Substitutions in a nanobody directed at a head-tail adaptor protein

The target was a head-tail adaptor protein from unclassified Muribaculaceae.

Target sequence: MKAGNLKPLLRVYRPVHTTDPGTGADRTVWERGRVILAERVRHTSTARVENRELFTDYRAEYRLRIQHRLTDTMRVEDTATGTLYAIVGIFPDPANGMLRISCERVND

Starting nanobody, numbered sequentially like the target: QVQLVESGGGLVQAGGSLRLSCAASGFTSDIYLMAWYRQAPGKEREWVAAILVFNGNSKYADSVKGRFTISRDNAKNTVYLQMNSLKPEDTAVYYCYVYDDDAYWGQGTQVTVSA

Folding the sequences together gives this model.
Amino acid sequence: MKAGNLKPLLRVYRPVHTTDPGTGADRTVWERGRVILAERVRHTSTARVENRELFTDYRAEYRLRIQHRLTDTMRVEDTATGTLYAIVGIFPDPANGMLRISCERVND
Amino acid sequence: QVQLVESGGGLVQAGGSLRLSCAASGFTSDIYLMAWYRQAPGKEREWVAAILVFNGNSKYADSVKGRFTISRDNAKNTVYLQMNSLKPEDTAVYYCYVYDDDAYWGQGTQVTVSA
């Protein structure tokens, strides 16, 4: 069933902008949020060969409920793979009460 | 005290254009999404178009892609639906929809497209 495709999958990280007490410079600390129900809707496997490594999880797309109110300043971790993503696109899908997010892997 | 005021509906010939407006007021939370739905006589209400407030990204039902454009004016908390190349099957009551932490519906505006 369609609702059964949502599972506890994405951990949301929210940016918190603070001032570093040692330097006075602005910094971002990532607030670790809860795991939300989501579905990996379309996996566009854009394998990327870099330094003889294959990156199969570079891009991902997810569907999740609109109530989570995600924005493109947030990050999500796919808890099935451990991959941390930046959100590079968010689109409404209100016919199903959903958002569709496009993600790219974060390299620290 | 939340109000959604729709305007711009009316009678138009097939091939014509209309622009709907929905002014949102009385919200105490940031608006997240604004949308248009429609309901033809004897049919269920159906989604037409939506826009996310924070980034302006939008999506359209397949039946209106390429003909309708949703847009908004942040300064006025107003969403628009530009409807071009109208067809008789676009005849419906069009409803404004706004989501902040709750969903809100307008009272609807009639669009009638004659052959």

All structures and binding outcomes described here came from computational prediction, and none was measured.

1. Under N55F/D100E, predicted binding was severely impaired relative to the starting design, the first reference. Binder Asn55, in CDR2, had hydrogen-bonded to the backbone of target Ile90, and binder Asp100, in CDR3, had made a backbone hydrogen bond to target Arg69. The variant could not be placed reliably on the target. Phenylalanine lacks the amide of asparagine and glutamate reaches farther than aspartate, so either substitution might have been responsible.

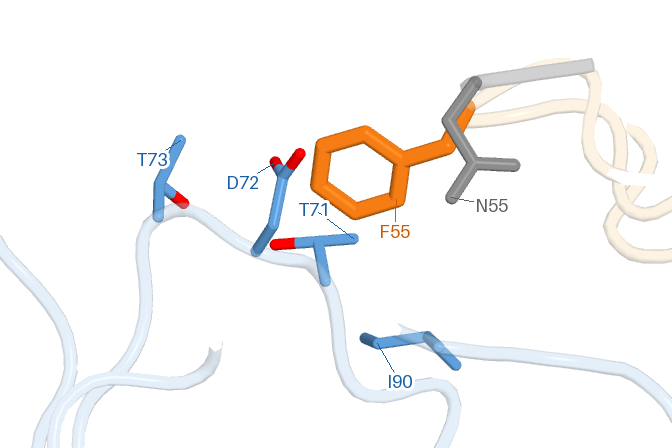
N55F laid onto the reference pose near target Thr71, Asp72, Thr73 and Ile90, with the old side chain gray, the new one orange and target residues blue. The close-ups each come from a single predicted structure, whose polar contacts are dashed; only those that persist from model to model count as bonds in the text.

2. Compared with the reference, A103N gave stronger predicted binding. Neither alanine nor asparagine at this CDR3 position of the binder kept a steady contact with the target, so the contacts did not explain the gain. An indirect effect on the loop's conformation was possible. The substitution was carried forward, and this design became the reference.

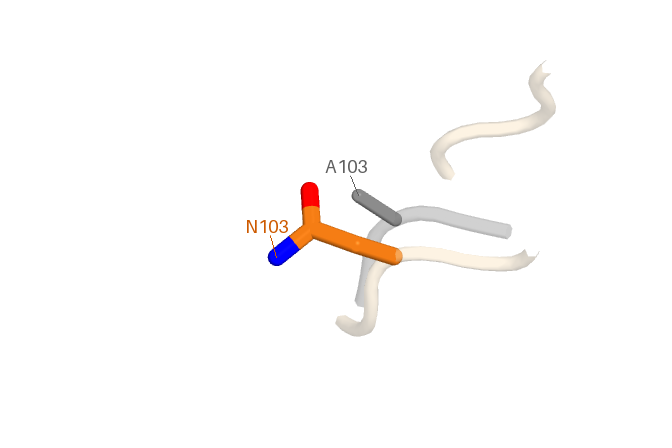
A103N, with no target residue close enough to be drawn.

3. The binder was given Y32K/Y99T, and predicted binding declined sharply. Binder Tyr32, in CDR1, had rested against target Arg69 and Leu99 while hydrogen-bonding to the backbone of target Leu70. Binder Tyr99, in CDR3, had covered the helical target residues Ile66 and Gln67. No dependable binding arrangement emerged. Removing both rings probably cost much of the packing surface, although their shares could not be separated.

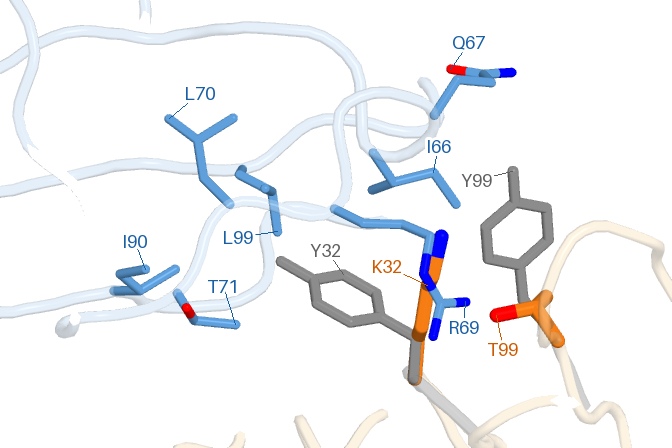
Y32K/Y99T laid onto the reference pose, with target Ile66, Gln67, Arg69, Leu70 and Leu99.

4. With Y32Q/N57P, modelled binding came out far weaker than for the reference, and the binder's position was uncertain. Glutamine could still form hydrogen bonds but lacked the broad face of binder Tyr32. In CDR2, binder Asn57 had hydrogen-bonded to the backbone of target Ile90 and lain against target Phe91. Proline offers no hydrogen-bond donor and restricts the backbone, so both substitutions were plausible liabilities.

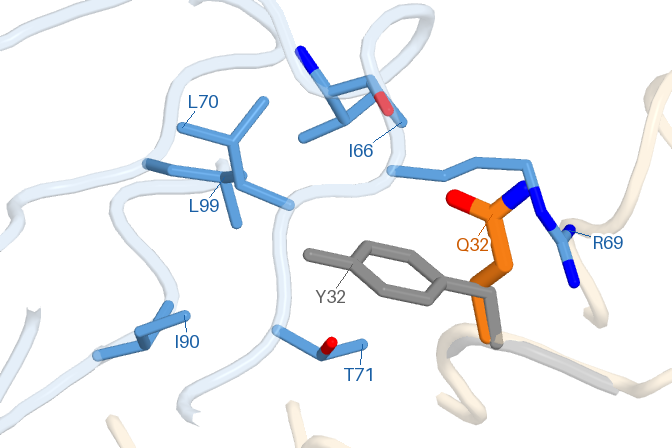
Y32Q laid onto the reference pose, with target Arg69, Leu70 and Leu99.

5. Predicted binding under Y32R/Y99L was greatly impaired, and no credible complex was obtained. Arginine at binder position 32 would have brought a positive charge close to target Arg69, where tyrosine had packed without one. Leucine kept binder position 99 hydrophobic, in principle a reasonable match for target Ile66, but the pairing left its own effect unknown.

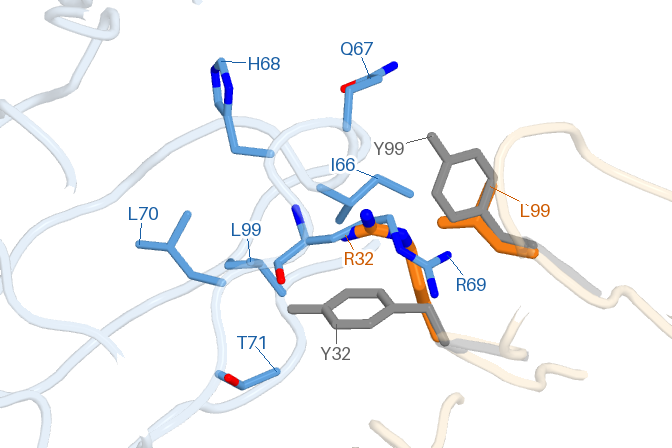
Y32R/Y99L laid onto the reference pose, with target Ile66, Gln67, Arg69 and Leu70.

6. Set against the reference, F54H/S58T was predicted to bind much more weakly. Binder Phe54, in CDR2, had packed against target Thr71 and Ile90, whereas binder Ser58 had only grazed target Phe91 and Pro92. The variant found no well-defined position. The smaller, more polar histidine may have suited Ile90 poorly, but an effect of the branched threonine on the binder's backbone could not be excluded.

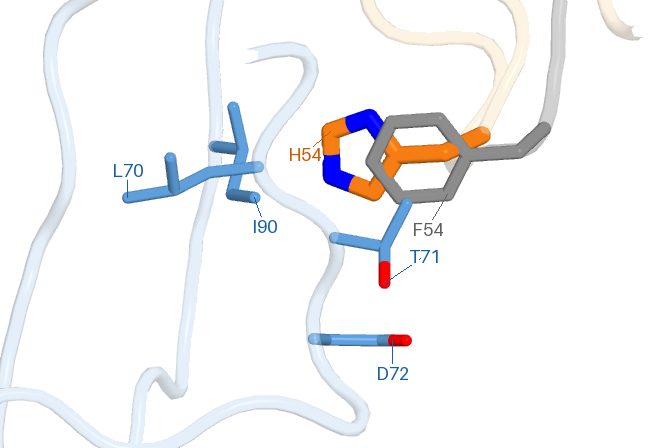
F54H laid onto the reference pose, with target Thr71, Asp72 and Ile90.

7. L52F was introduced alone, and the predicted outcome was a steep decline. Like the leucine it replaced in CDR2, binder Phe52 lay against target Ile90, Phe91, Pro92 and Leu99. Its neighbors, however, lost contacts: binder Ala50 with target Pro92, binder Asn57 with target Phe91, and binder Asn55 its hydrogen bond to the target Ile90 backbone. The larger ring appeared to keep its own place on this hydrophobic patch at the expense of the surrounding loop.

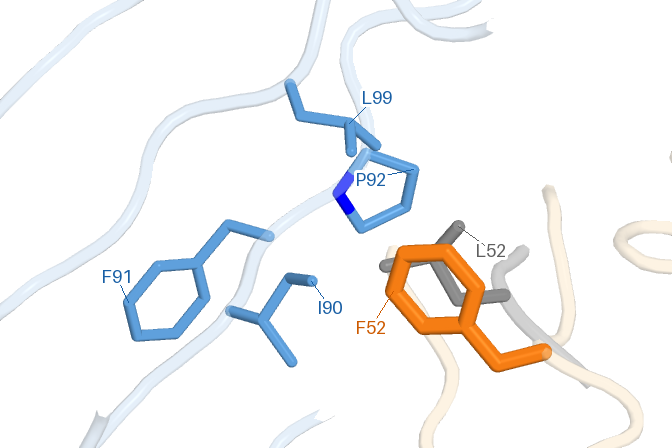
L52F with target Ile90, Phe91, Pro92 and Leu99.

8. With L33G/S58K, computed binding fell far below that of the reference, and the binder could not be confidently positioned. Binder Leu33, in CDR1, had only brushed target Pro92, and binder Ser58 was similarly peripheral, so lost contacts explained little. Glycine may have loosened the support for the binding loops, or the long, charged lysine may have been hard to accommodate.

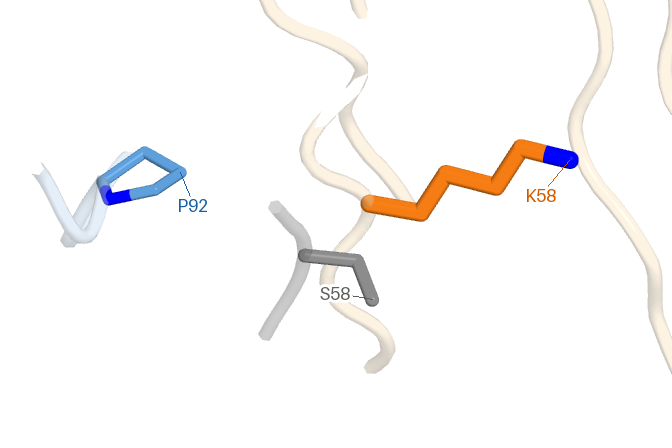
S58K with target Pro92.

9. Under Y32E, binding was predicted to be severely impaired, with no reliable arrangement of the two proteins. This step isolated binder position 32. A negative charge might have seemed a good partner for target Arg69, yet it did not make up for the tyrosine. Together with the lysine, glutamine and arginine variants, this suggested that the site needed a ring able to pack against target Arg69 and Leu99 while presenting a hydroxyl to the target Leu70 backbone.

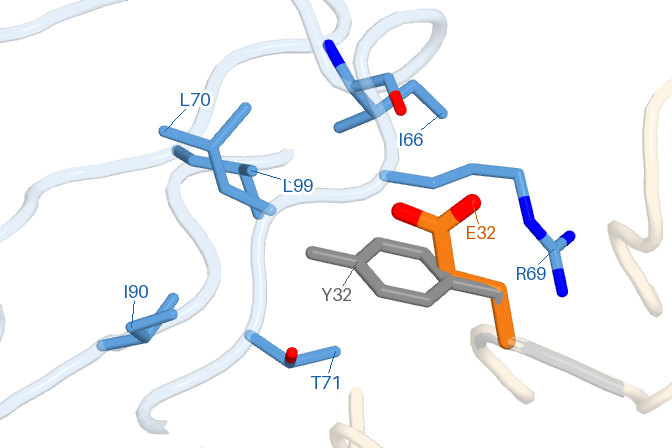
Y32E laid onto the reference pose, with target Arg69, Leu70 and Leu99.

10. Y99I and the reference were about equivalent in predicted binding. Binder Ile99 still packed against target Ile66 but no longer against Gln67, and binder Asp30 lost its backbone hydrogen bond to target Arg69. Hydrophobic contact with Ile66 therefore seemed more important here than aromaticity or the tyrosine hydroxyl. The substitution offered no advantage and was not kept.

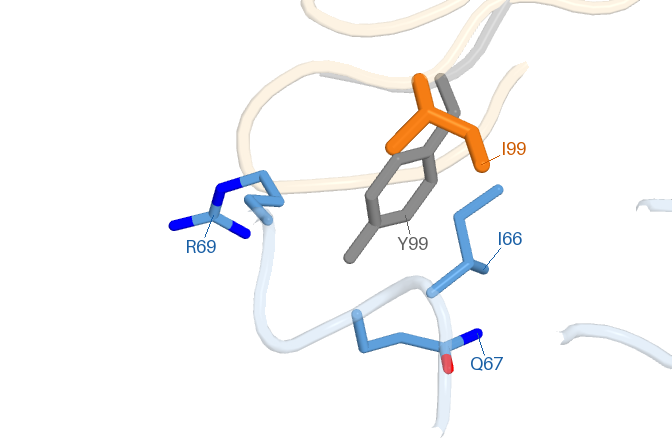
Y99I with target Ile66, Gln67 and Arg69.

11. The binder received Y97L/Y99W, and predicted binding declined. Tryptophan at binder position 99 covered target Ile66 and Gln67, as tyrosine had. Binder Tyr97, at the start of CDR3, had made marginal contact with target Ile66, and leucine made no lasting contact. The bulkier indole may have fitted less well, or Tyr97 may have helped support the loop; the step did not distinguish these possibilities.

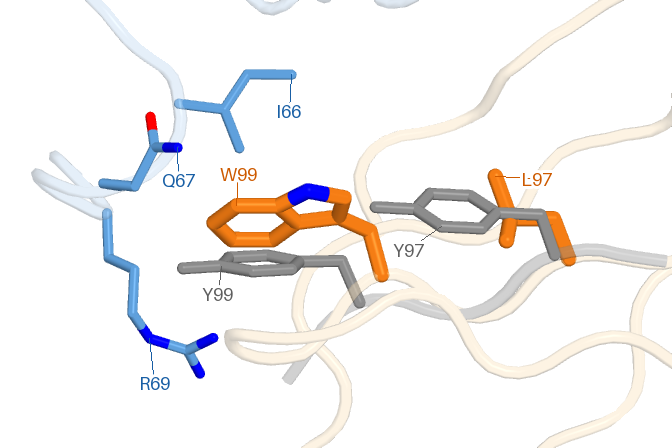
Y97L/Y99W with target Ile66, Gln67 and Arg69.

12. With L52R, predicted binding came out much weaker than for the reference, and no trustworthy complex was modelled. Arginine would have placed a charge against target Ile90, Phe91, Pro92 and Leu99, whose side chains could not compensate for its loss of water. Since phenylalanine had also fared badly, binder position 52 appeared to require both nonpolar character and a size close to that of leucine.

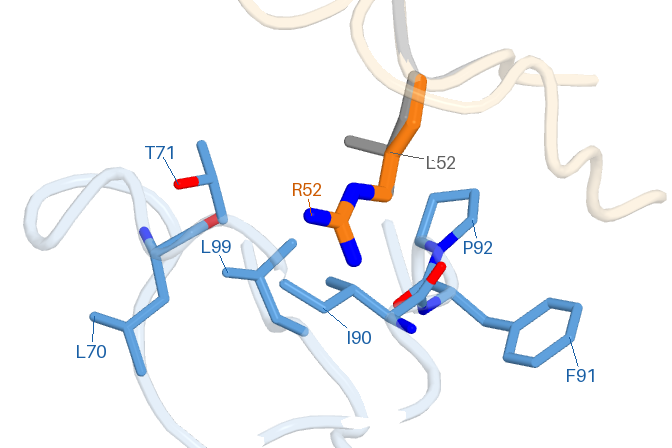
L52R laid onto the reference pose, with target Ile90, Phe91, Pro92 and Leu99.

13. Modelled binding under S58T/D101F was heavily impaired, and the binder's placement remained unresolved. Binder Asp101, in CDR3, had formed a salt bridge with target Arg69, which phenylalanine could not make. The lost charge, the added bulk or the threonine at binder position 58 could each have contributed. S58T had also been part of step 6, but was not tested alone.

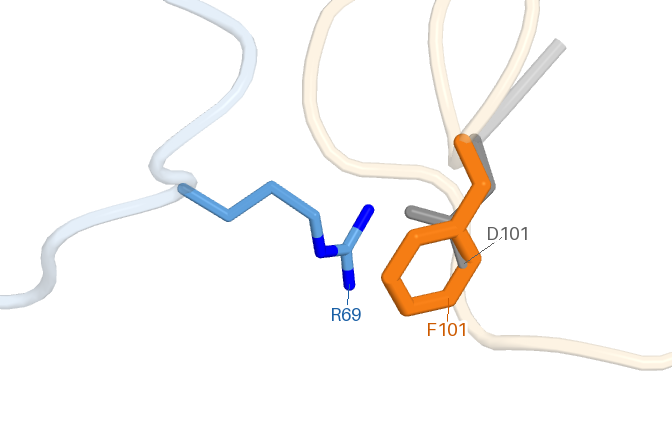
D101F with target Arg69.

14. Relative to the reference, Y99F/D101V was predicted to bind more strongly. Binder Phe99 retained the packing against target Ile66 and Gln67 without a hydroxyl. Binder Val101 gave up the salt bridge and made only slight contact with target Arg69. That ion pair was thus dispensable in this setting, perhaps because exposed salt bridges compete with water, and its loss alone seemed unlikely to explain step 13. Neither substitution could be credited separately, and both were carried into the new reference.

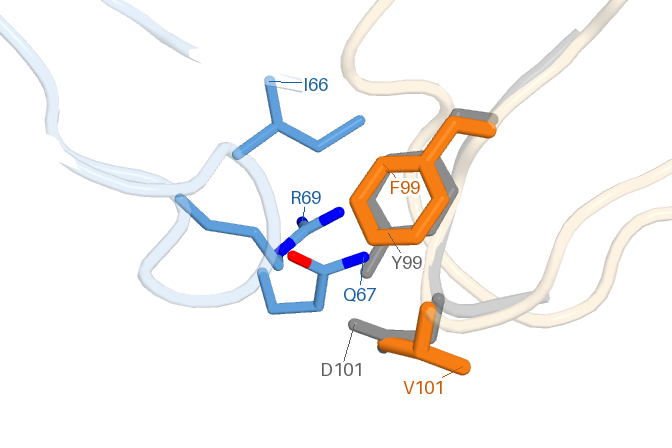
Y99F/D101V with target Ile66, Gln67 and Arg69.

15. D30Y/F99N was applied to the binder, and the predicted result was a large decline. In CDR1, binder Tyr30 lost the backbone hydrogen bond to target Arg69, while binder Asn99 left target Ile66 and Gln67 and only skimmed Arg69. CDR2 contacts changed too: binder Ala50 and Leu52 parted from target Pro92 and Leu99, respectively. Binder Phe54 gained contact with target Asp72, and binder Lys59 formed a salt bridge with target Asp93, without offsetting the losses. Because step 10 had tolerated losing the Asp30 bond, the polar residue at position 99 was a plausible but unproven cause.

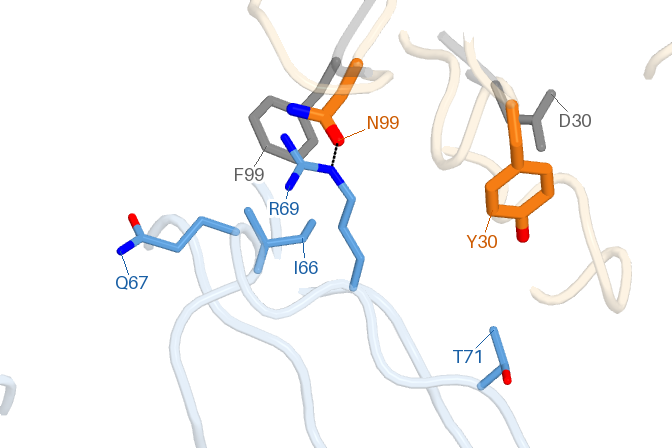
D30Y/F99N with target Ile66, Gln67, Arg69 and Thr71.

16. With Y32D/N57I, computed binding was far weaker than for the reference, and no convincing complex formed. Aspartate was probably too short and polar to replace binder Tyr32 against target Arg69, Leu70 and Leu99. Isoleucine at binder position 57 might have packed against target Phe91, but its side chain could not hydrogen-bond to the target Ile90 backbone. Either loss could have mattered.

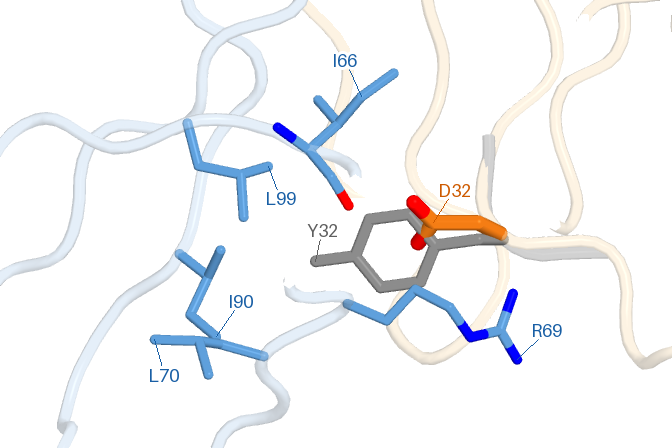
Y32D laid onto the reference pose, with target Arg69, Leu70 and Leu99.

17. Under L33V/S58N, predicted binding was drastically impaired, and the binder's orientation was uncertain. The substitutions were chemically modest, and the original residues had scarcely reached target Phe91 or Pro92, so the contacts gave no explanation. As in step 8, one or both positions may have helped to shape the binder's loops.

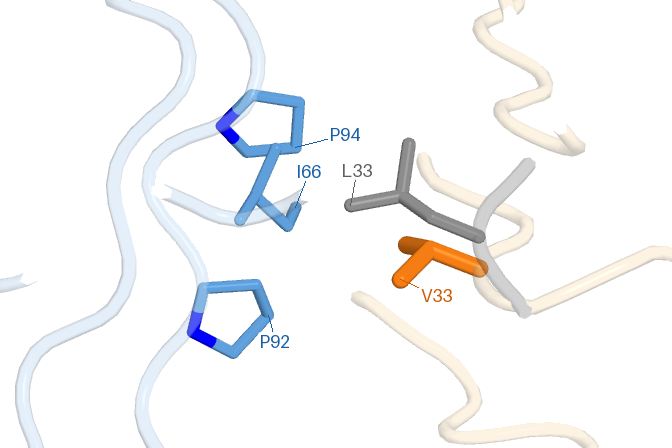
L33V with target Ile66, Pro92 and Pro94.

18. Measured against the reference in the prediction, D100S was much weaker and yielded no dependable complex. Binder Asp100 had engaged target Arg69 through a backbone hydrogen bond, which serine could in principle have kept. The aspartate side chain may therefore have held CDR3 in shape or complemented the nearby positive charge. The glutamate variant of step 1 was consistent with a need for this particular geometry, although it had carried another substitution.

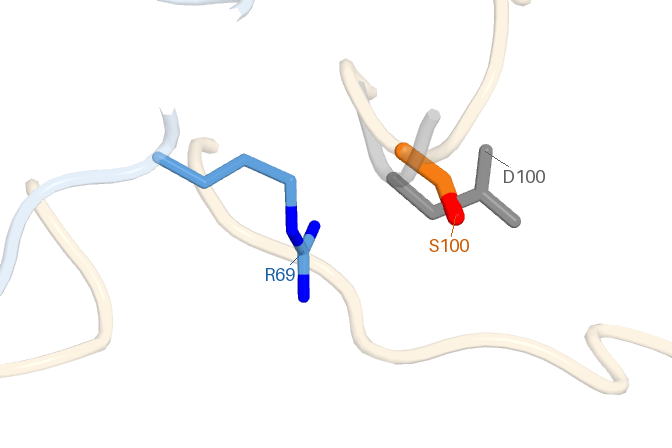
D100S laid onto the reference pose, with target Arg69.

The best design overall was that of step 14, which carried Y99F/D101V/A103N. It was predicted to bind far better than the starting nanobody, with moderate confidence in the modelled interface.

Final sequence: QVQLVESGGGLVQAGGSLRLSCAASGFTSDIYLMAWYRQAPGKEREWVAAILVFNGNSKYADSVKGRFTISRDNAKNTVYLQMNSLKPEDTAVYYCYVFDVDNYWGQGTQVTVSA

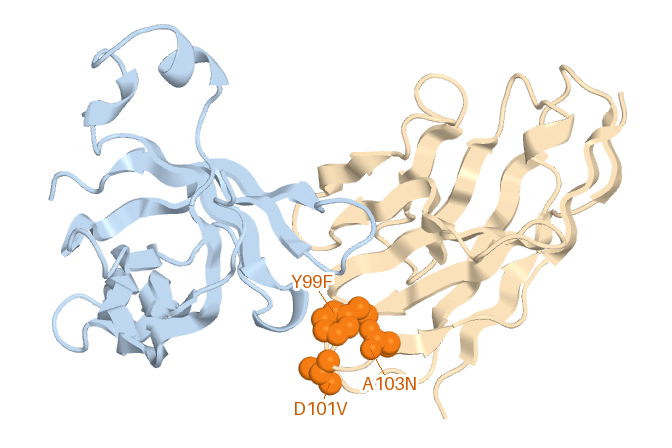
The whole final complex, with the target pale blue, the binder pale orange and the side chains that differ from the start as orange spheres.

The predictions favored a binder that combined nonpolar packing with hydrogen bonds to the target's backbone. Near target Arg69, Leu70 and Leu99, they favored tyrosine at binder position 32, supported by backbone hydrogen bonds from binder Asp30 and Asp100 to Arg69. Target Ile66 was best matched by a hydrophobic residue at binder position 99, with phenylalanine in the best design and isoleucine tolerated. That design also had Val101 and Asn103 in the binder and needed no salt bridge to Arg69.

Along target Ile90 to Pro92, the predictions favored leucine at binder position 52. Binder Phe54 packed alongside it, Asn55 and Asn57 bonded to the target Ile90 backbone, and Trp47, Ala50 and Lys59 covered the stretch from target Pro92 to Ala95, although none of these supporting residues was tested alone.

The clearest things to avoid were charged or ringless polar replacements for binder Tyr32, added bulk or charge at position 52, and loss of Asp100. Paired substitutions also counselled caution over a small polar residue at binder position 99 and over changes at positions 33 and 58, despite their slight contact with the target.